# Designing a minibinder for bacterial deoxycytidine triphosphate deaminase

Target sequence: MKTRTDYNLRQIPGLPGFDKKGIRTISIPRVEQISTNSLKVEKVELSEEYTRIDIIHYADPKYISGGWVHVRPETFIRASGSTQRLGLLNVINVPIARTKHYYRHVNDRIAFSLFFPALPKNVKSIDMIEKLNGGENYFNIYGIRTRDIDNGPMQLSFLSFN

Starting minibinder: DREERLRRALRLLERLYRQSGPGARRAIVIAFIIISANKGTGDPRSWRQLREQLRELFRFNRRFYDELIRILLGDDGDDRRRDRRRRR

All structures and binding effects here are computed by a structure prediction model, and none is measured.

## Design 1

Q: What happens when the binder's glutamate 3 goes to aspartate, isoleucine 30 to valine and glutamine 53 to arginine?

A: Predicted affinity is lower, with no reliable pose. Ile30 in helix 2 originally rests on the target's Leu89, Asn90 and Phe115, while Gln53 in helix 3 hydrogen-bonds to Asn90 and the Val91 backbone. Glu3 only grazes the target. Disturbing either larger contact could explain the loss.

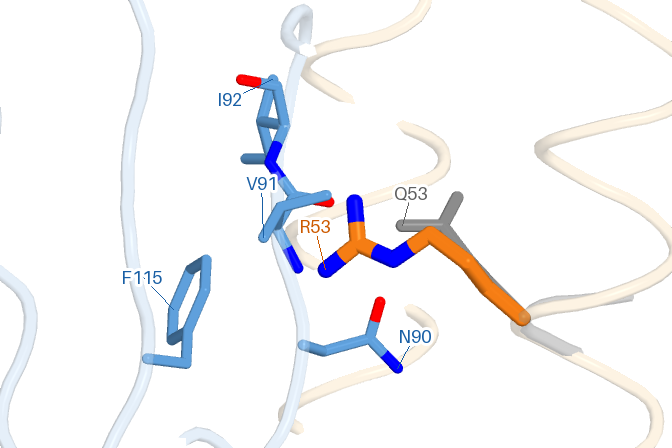
Glutamine 53 to arginine, overlaid on the earlier pose near target Asn90 and Val91, with the old side chain gray, the new orange and target residues blue. Dashes in these pictures mark polar contacts in a single prediction; some don't hold up in repeat predictions, and the text doesn't count them.

## Design 2

Q: Does swapping arginine 7 to alanine in helix 1 matter?

A: Predicted affinity is about the same. Neither side chain holds a steady target contact, and the starting design remains the running best.

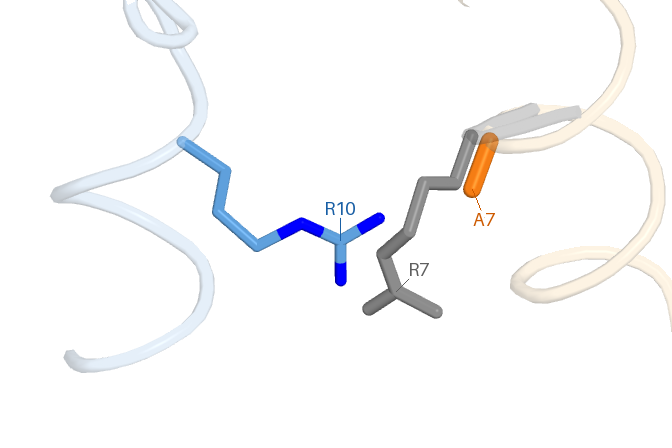
Arginine 7 to alanine near target Arg10, with the old binder overlaid on the new pose.

## Design 3

Q: What about isoleucine 33 to asparagine in helix 2?

A: This is a far better predicted binder and becomes the running best. Ile33 lies against the target's Tyr50 and Phe115. Asn33 keeps the Phe115 contact and hydrogen-bonds to target Arg52, a partner that isoleucine's hydrocarbon side chain cannot satisfy. That bond probably helps, though the pose also shifts, bringing binder Glu14 against target Phe18.

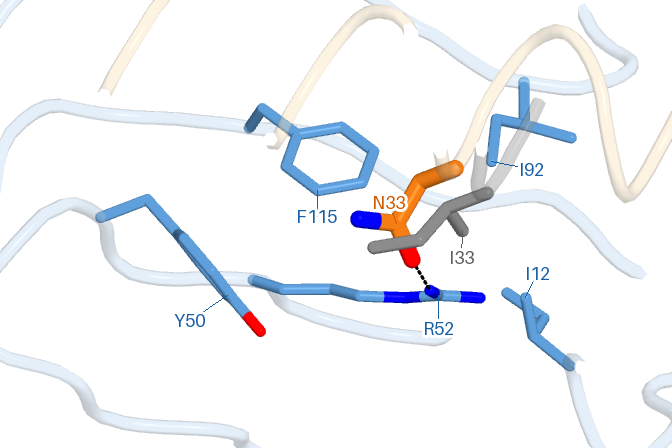
Isoleucine 33 to asparagine beside target Tyr50, Arg52 and Phe115.

## Design 4

Q: How does the neighboring swap, isoleucine 34 to phenylalanine, fare?

A: Predicted affinity falls sharply, and the model finds no convincing pose. Ile34 sits against the target's Asn90 and Ile92, where a rigid ring may not fit.

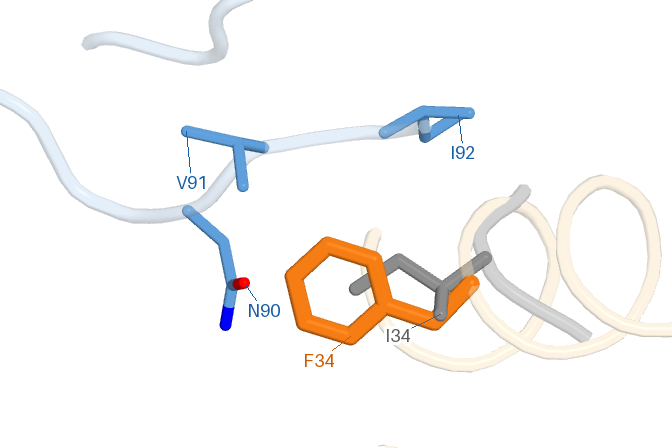
Isoleucine 34 to phenylalanine, overlaid on the earlier pose near target Asn90 and Ile92.

## Design 5

Q: What follows from phenylalanine 32 to glycine, asparagine 38 to aspartate and lysine 39 to arginine, all in helix 2?

A: Predicted affinity hardly changes. Removing the Phe32 ring leaves little contact with target Phe18. In the shifted pose, positions 38 and 39 newly reach target Asn8, Arg39 only faintly. The ring may be dispensable, or these effects may cancel.

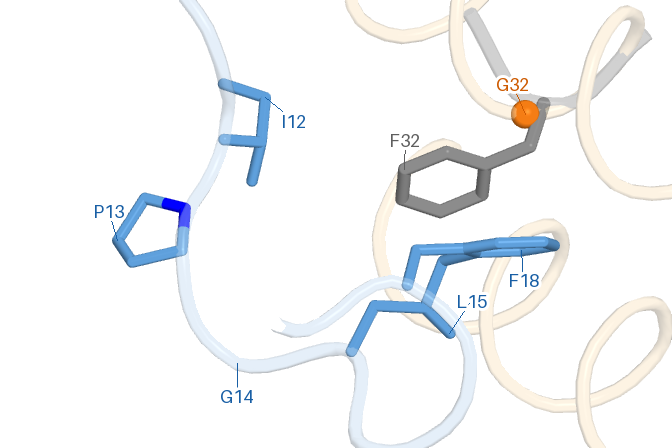
Phenylalanine 32 to glycine near target Leu15 and Phe18.

## Design 6

Q: What if valine 29 goes to tryptophan, phenylalanine 32 to leucine and serine 36 to phenylalanine?

A: The result is a poorer predicted binder. Trp29 keeps valine's contacts with target Phe18 and Tyr50 and adds Leu9 and Glu49. Leu32 still meets Phe18, and Phe36 newly reaches Leu9 and Ile12. However, the pose shifts and binder Tyr17 loses its hydrogen bond to Glu49, so the added bulk may displace a useful interaction.

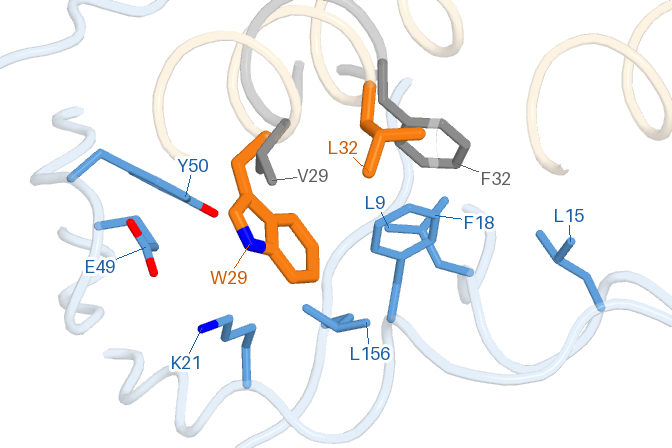
Valine 29 to tryptophan and phenylalanine 32 to leucine near target Leu9, Phe18, Glu49 and Tyr50.

## Design 7

Q: And valine 29 to alanine?

A: Predicted affinity is higher, making this the running best. Position 29 trades target Phe18 for Glu49 while staying on Tyr50. Binder Ile30 now touches Tyr50 too, Asn33 hydrogen-bonds to it, and Phe32 reaches target Gly17. The smaller side chain seems to let helix 2 settle against Tyr50.

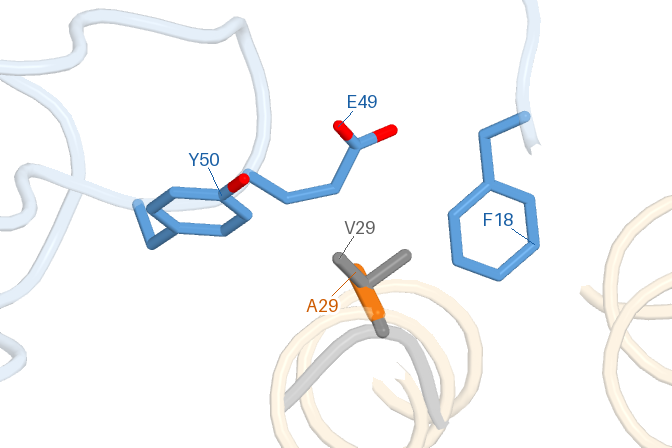
Valine 29 to alanine beside target Phe18, Glu49 and Tyr50.

## Design 8

Q: What does serine 46 to alanine do in helix 3?

A: It leaves predicted affinity essentially unchanged and is not kept. Neither residue makes lasting contact with the target.

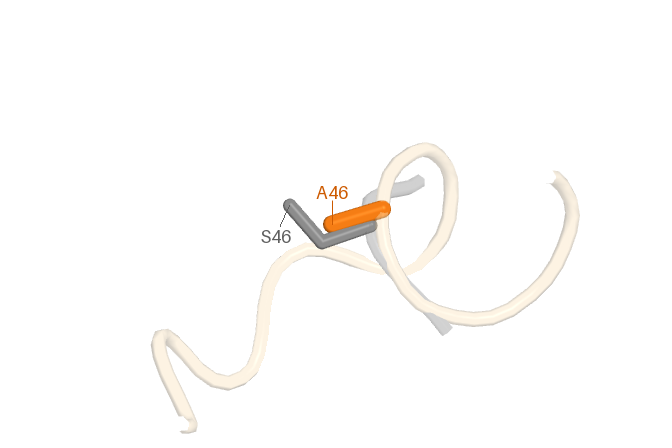
Serine 46 to alanine, with no target residue close enough to draw.

## Design 9

Q: What happens when serine 46 to alanine accompanies asparagine 38 to valine and, in helix 4, leucine 73 to phenylalanine?

A: The combination is a better predicted binder, and all three swaps enter the running best. None of these positions steadily touches the target before or after, so the effect is presumably indirect. The pose shifts: binder Leu57 gains target Asn90, while binder Arg7 and Lys39 leave target Leu15 and Ile12. No single swap can be credited.

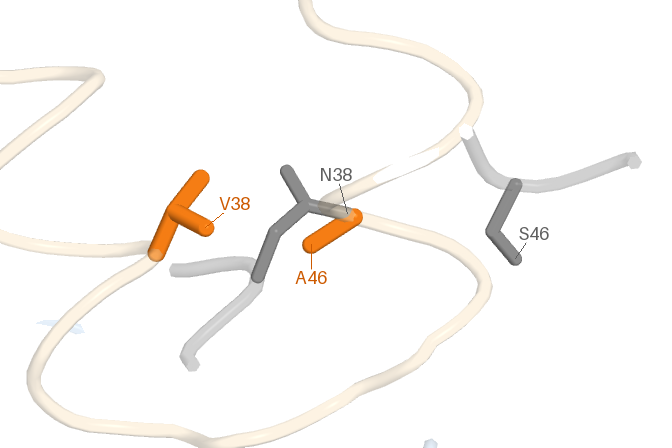
Asparagine 38 to valine and serine 46 to alanine, with no target residue close enough to draw.

## Design 10

Q: How do arginine 11 to glutamate, arginine 45 to alanine and arginine 55 to valine fare?

A: Predicted affinity drops. Of these arginines, only Arg45 in helix 3 has a steady target contact, a hydrogen bond to His101 that alanine cannot make. Binder Leu57 also leaves Asn90, although Glu14 gains Phe18. The lost bond is a plausible cause, but the other swaps may contribute.

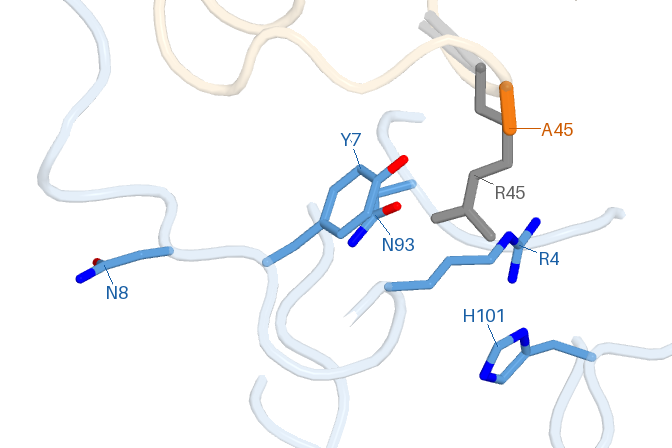
Arginine 45 to alanine near target Asn93 and His101.

## Design 11

Q: What comes of phenylalanine 32 to tyrosine, isoleucine 34 to asparagine and glutamine 53 to asparagine?

A: This is a far poorer predicted binder, lacking a dependable pose. The original residues engage the target's Phe18 and its Asn90 to Ile92 strand. Placing a polar amide at 34 against nonpolar Ile92 is one possible problem.

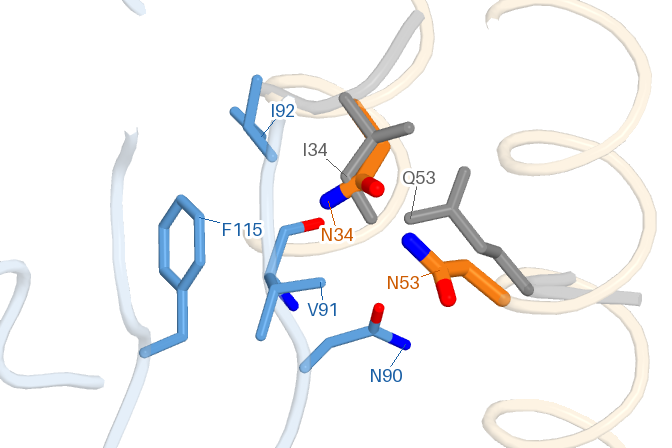
Glutamine 53 and isoleucine 34 each to asparagine, overlaid on the earlier pose near target Asn90, Val91 and Ile92.

## Design 12

Q: What about arginine 25 to serine, isoleucine 34 to valine and glutamine 53 to arginine?

A: Predicted affinity is much lower. The binder adopts a different pose, with Ser25 hydrogen-bonding to target Lys40, whereas Arg25 only brushes Glu49. Val34 and Arg53 hold no steady contacts, suggesting that the grip on the Asn90 to Ile92 strand is important.

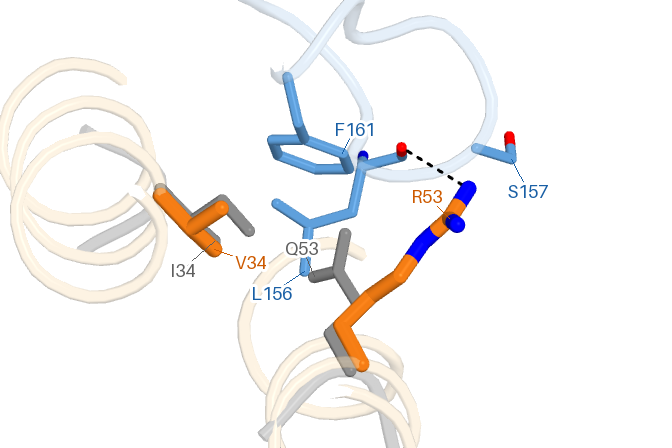
Isoleucine 34 to valine and glutamine 53 to arginine near target Leu156, Ser157 and Phe161, with the old binder overlaid on the new pose.

## Design 13

Q: What results from alanine 29 to valine, glycine 40 to leucine and arginine 48 to glutamate?

A: Together they give a poorer predicted binder. Position 40 only skims the target and 48 has no steady contact. Val29 still touches target Tyr50, but the pose shifts: binder Ile30 and Asn33 lose Tyr50, and Tyr17 loses its packing on Glu49. This largely mirrors design 7, pointing to size at 29.

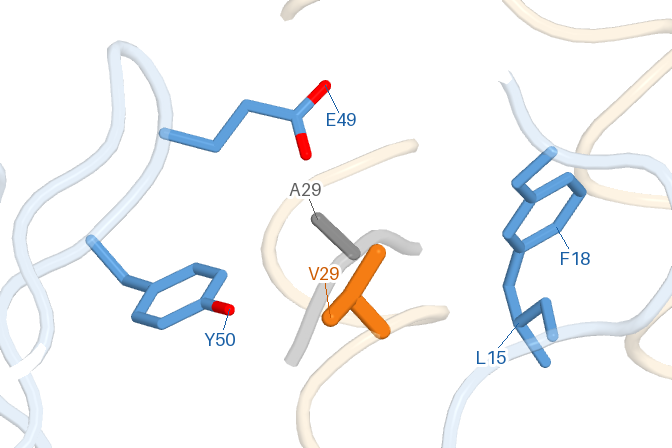
Alanine 29 to valine near target Phe18, Glu49 and Tyr50.

## Design 14

Q: What does glutamine 53 to tryptophan do?

A: Predicted affinity plunges, and no pose is trustworthy. The large ring probably cannot reproduce glutamine's hydrogen bonds to target Asn90 and the Val91 backbone.

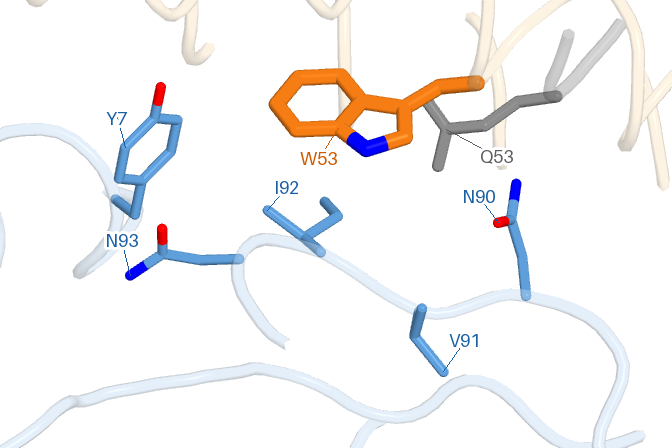
Glutamine 53 to tryptophan near target Asn90, Val91 and Ile92.

## Design 15

Q: And glutamine 53 to asparagine on its own?

A: Predicted affinity holds level, so the running best stays. Asn53 still hydrogen-bonds to the target's Val91 backbone and keeps a bond to Asn90, now involving backbone. Binder Gln49 adds bonds to the backbone of target Asn93 and Val94. Either amide appears suitable, which shifts suspicion in design 11 toward positions 32 and 34.

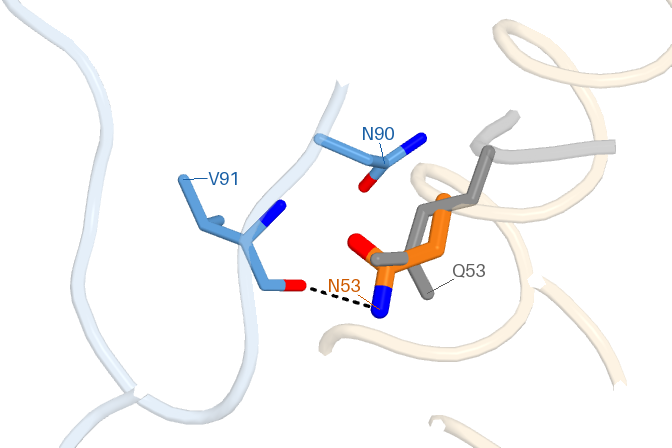
Glutamine 53 to asparagine beside target Asn90 and Val91.

## Design 16

Q: How does phenylalanine 58 to leucine in helix 3 fare?

A: It is a poorer predicted binder, though neither residue steadily touches the target. The pose shifts, breaking the bond from binder Gln53 to Asn90 and bringing binder Lys39 near the similarly charged target Arg10. New packing on target Pro16 and Asn90 apparently does not compensate. Phe58 may help position the helices.

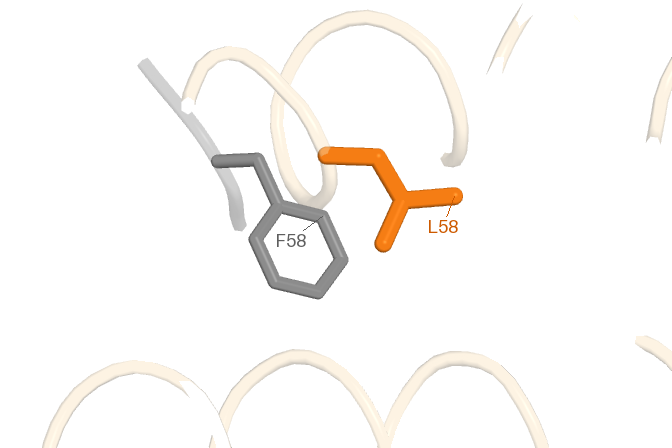
Phenylalanine 58 to leucine, with no target residue close enough to draw.

## Design 17

Q: What about isoleucine 28 to valine in helix 2?

A: Predicted affinity is lower. Both residues merely graze target Phe18, so local contacts do not explain it. The pose shifts and binder Leu57 leaves Asn90, suggesting an indirect effect.

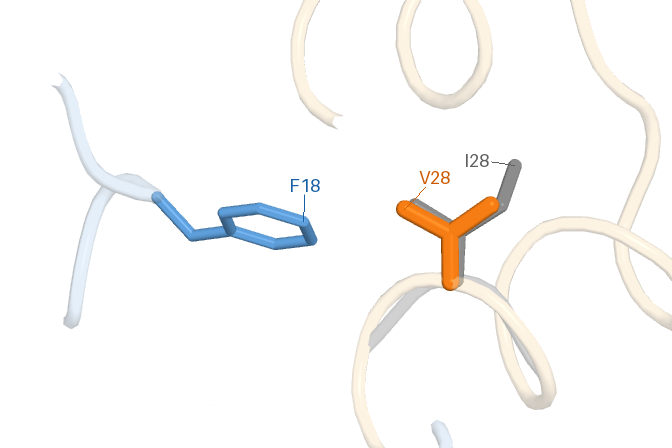
Isoleucine 28 to valine near target Phe18.

## Design 18

Q: What happens with arginine 26 to glutamine, asparagine 33 to phenylalanine and leucine 57 to serine?

A: Predicted affinity is about the same. Phe33 gives up hydrogen bonds to target Tyr50 and Arg52 but packs against Tyr50 and Phe115. Gln26 keeps the Glu49 and Leu89 contacts and adds a bond to the Glu49 backbone, while Ser57 replaces packing on Asn90 with a hydrogen bond. Gains and losses may balance in the shifted pose.

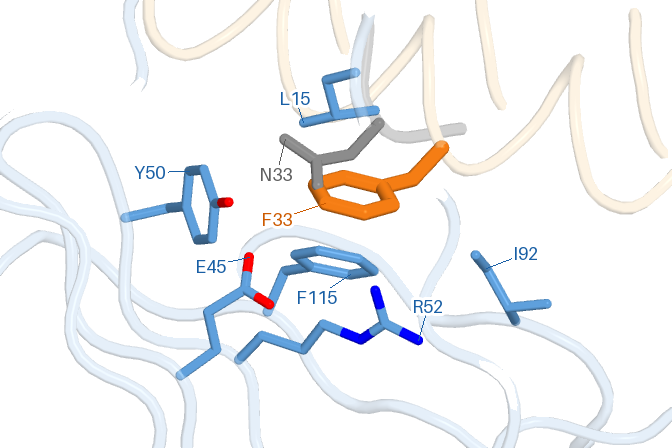
Asparagine 33 to phenylalanine near target Tyr50, Arg52 and Phe115.

## What the predictions favor

Design 9 is the overall best, a far better predicted binder than the start, with a confidently modelled interface. It carries Ala29, Asn33, Val38, Ala46 and Phe73.

Final sequence: DREERLRRALRLLERLYRQSGPGARRAIAIAFNIISAVKGTGDPRAWRQLREQLRELFRFNRRFYDELIRILFGDDGDDRRRDRRRRR

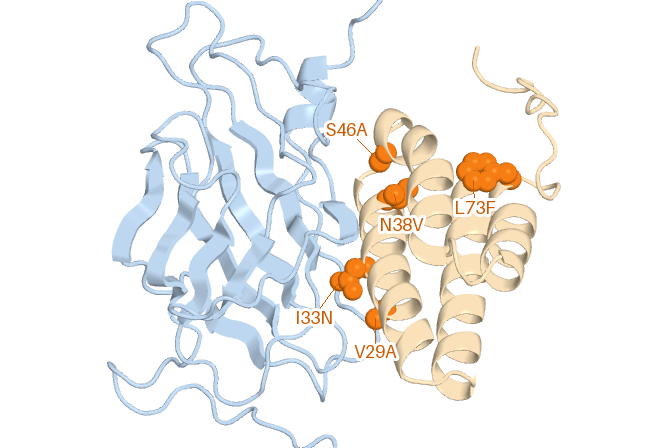
The final complex, with the target pale blue, the binder pale orange and side chains that differ from the start as orange spheres.

Helix 2 carries most of the interface. The predictions favor a small residue at binder position 29 against target Tyr50, and asparagine at 33 to hydrogen-bond with Tyr50 and Arg52, although phenylalanine there is tolerated alongside other swaps. They favor keeping isoleucine at 30 for Tyr50, Leu89 and Phe115, and at 34 for Asn90 and Ile92, beside binder Ala37. Binder Tyr17, Arg26 and Phe32 cover the target's Phe18, Glu49 and Leu89.

Helix 3 supplies an amide at 53 for target Asn90 and the Val91 backbone, Leu57 against Asn90, and Arg45 for His101. Avoid bulk at 29, a large ring at 34 or 53, and trimming Ile28 or Phe58, which matter to predicted affinity despite having little or no target contact.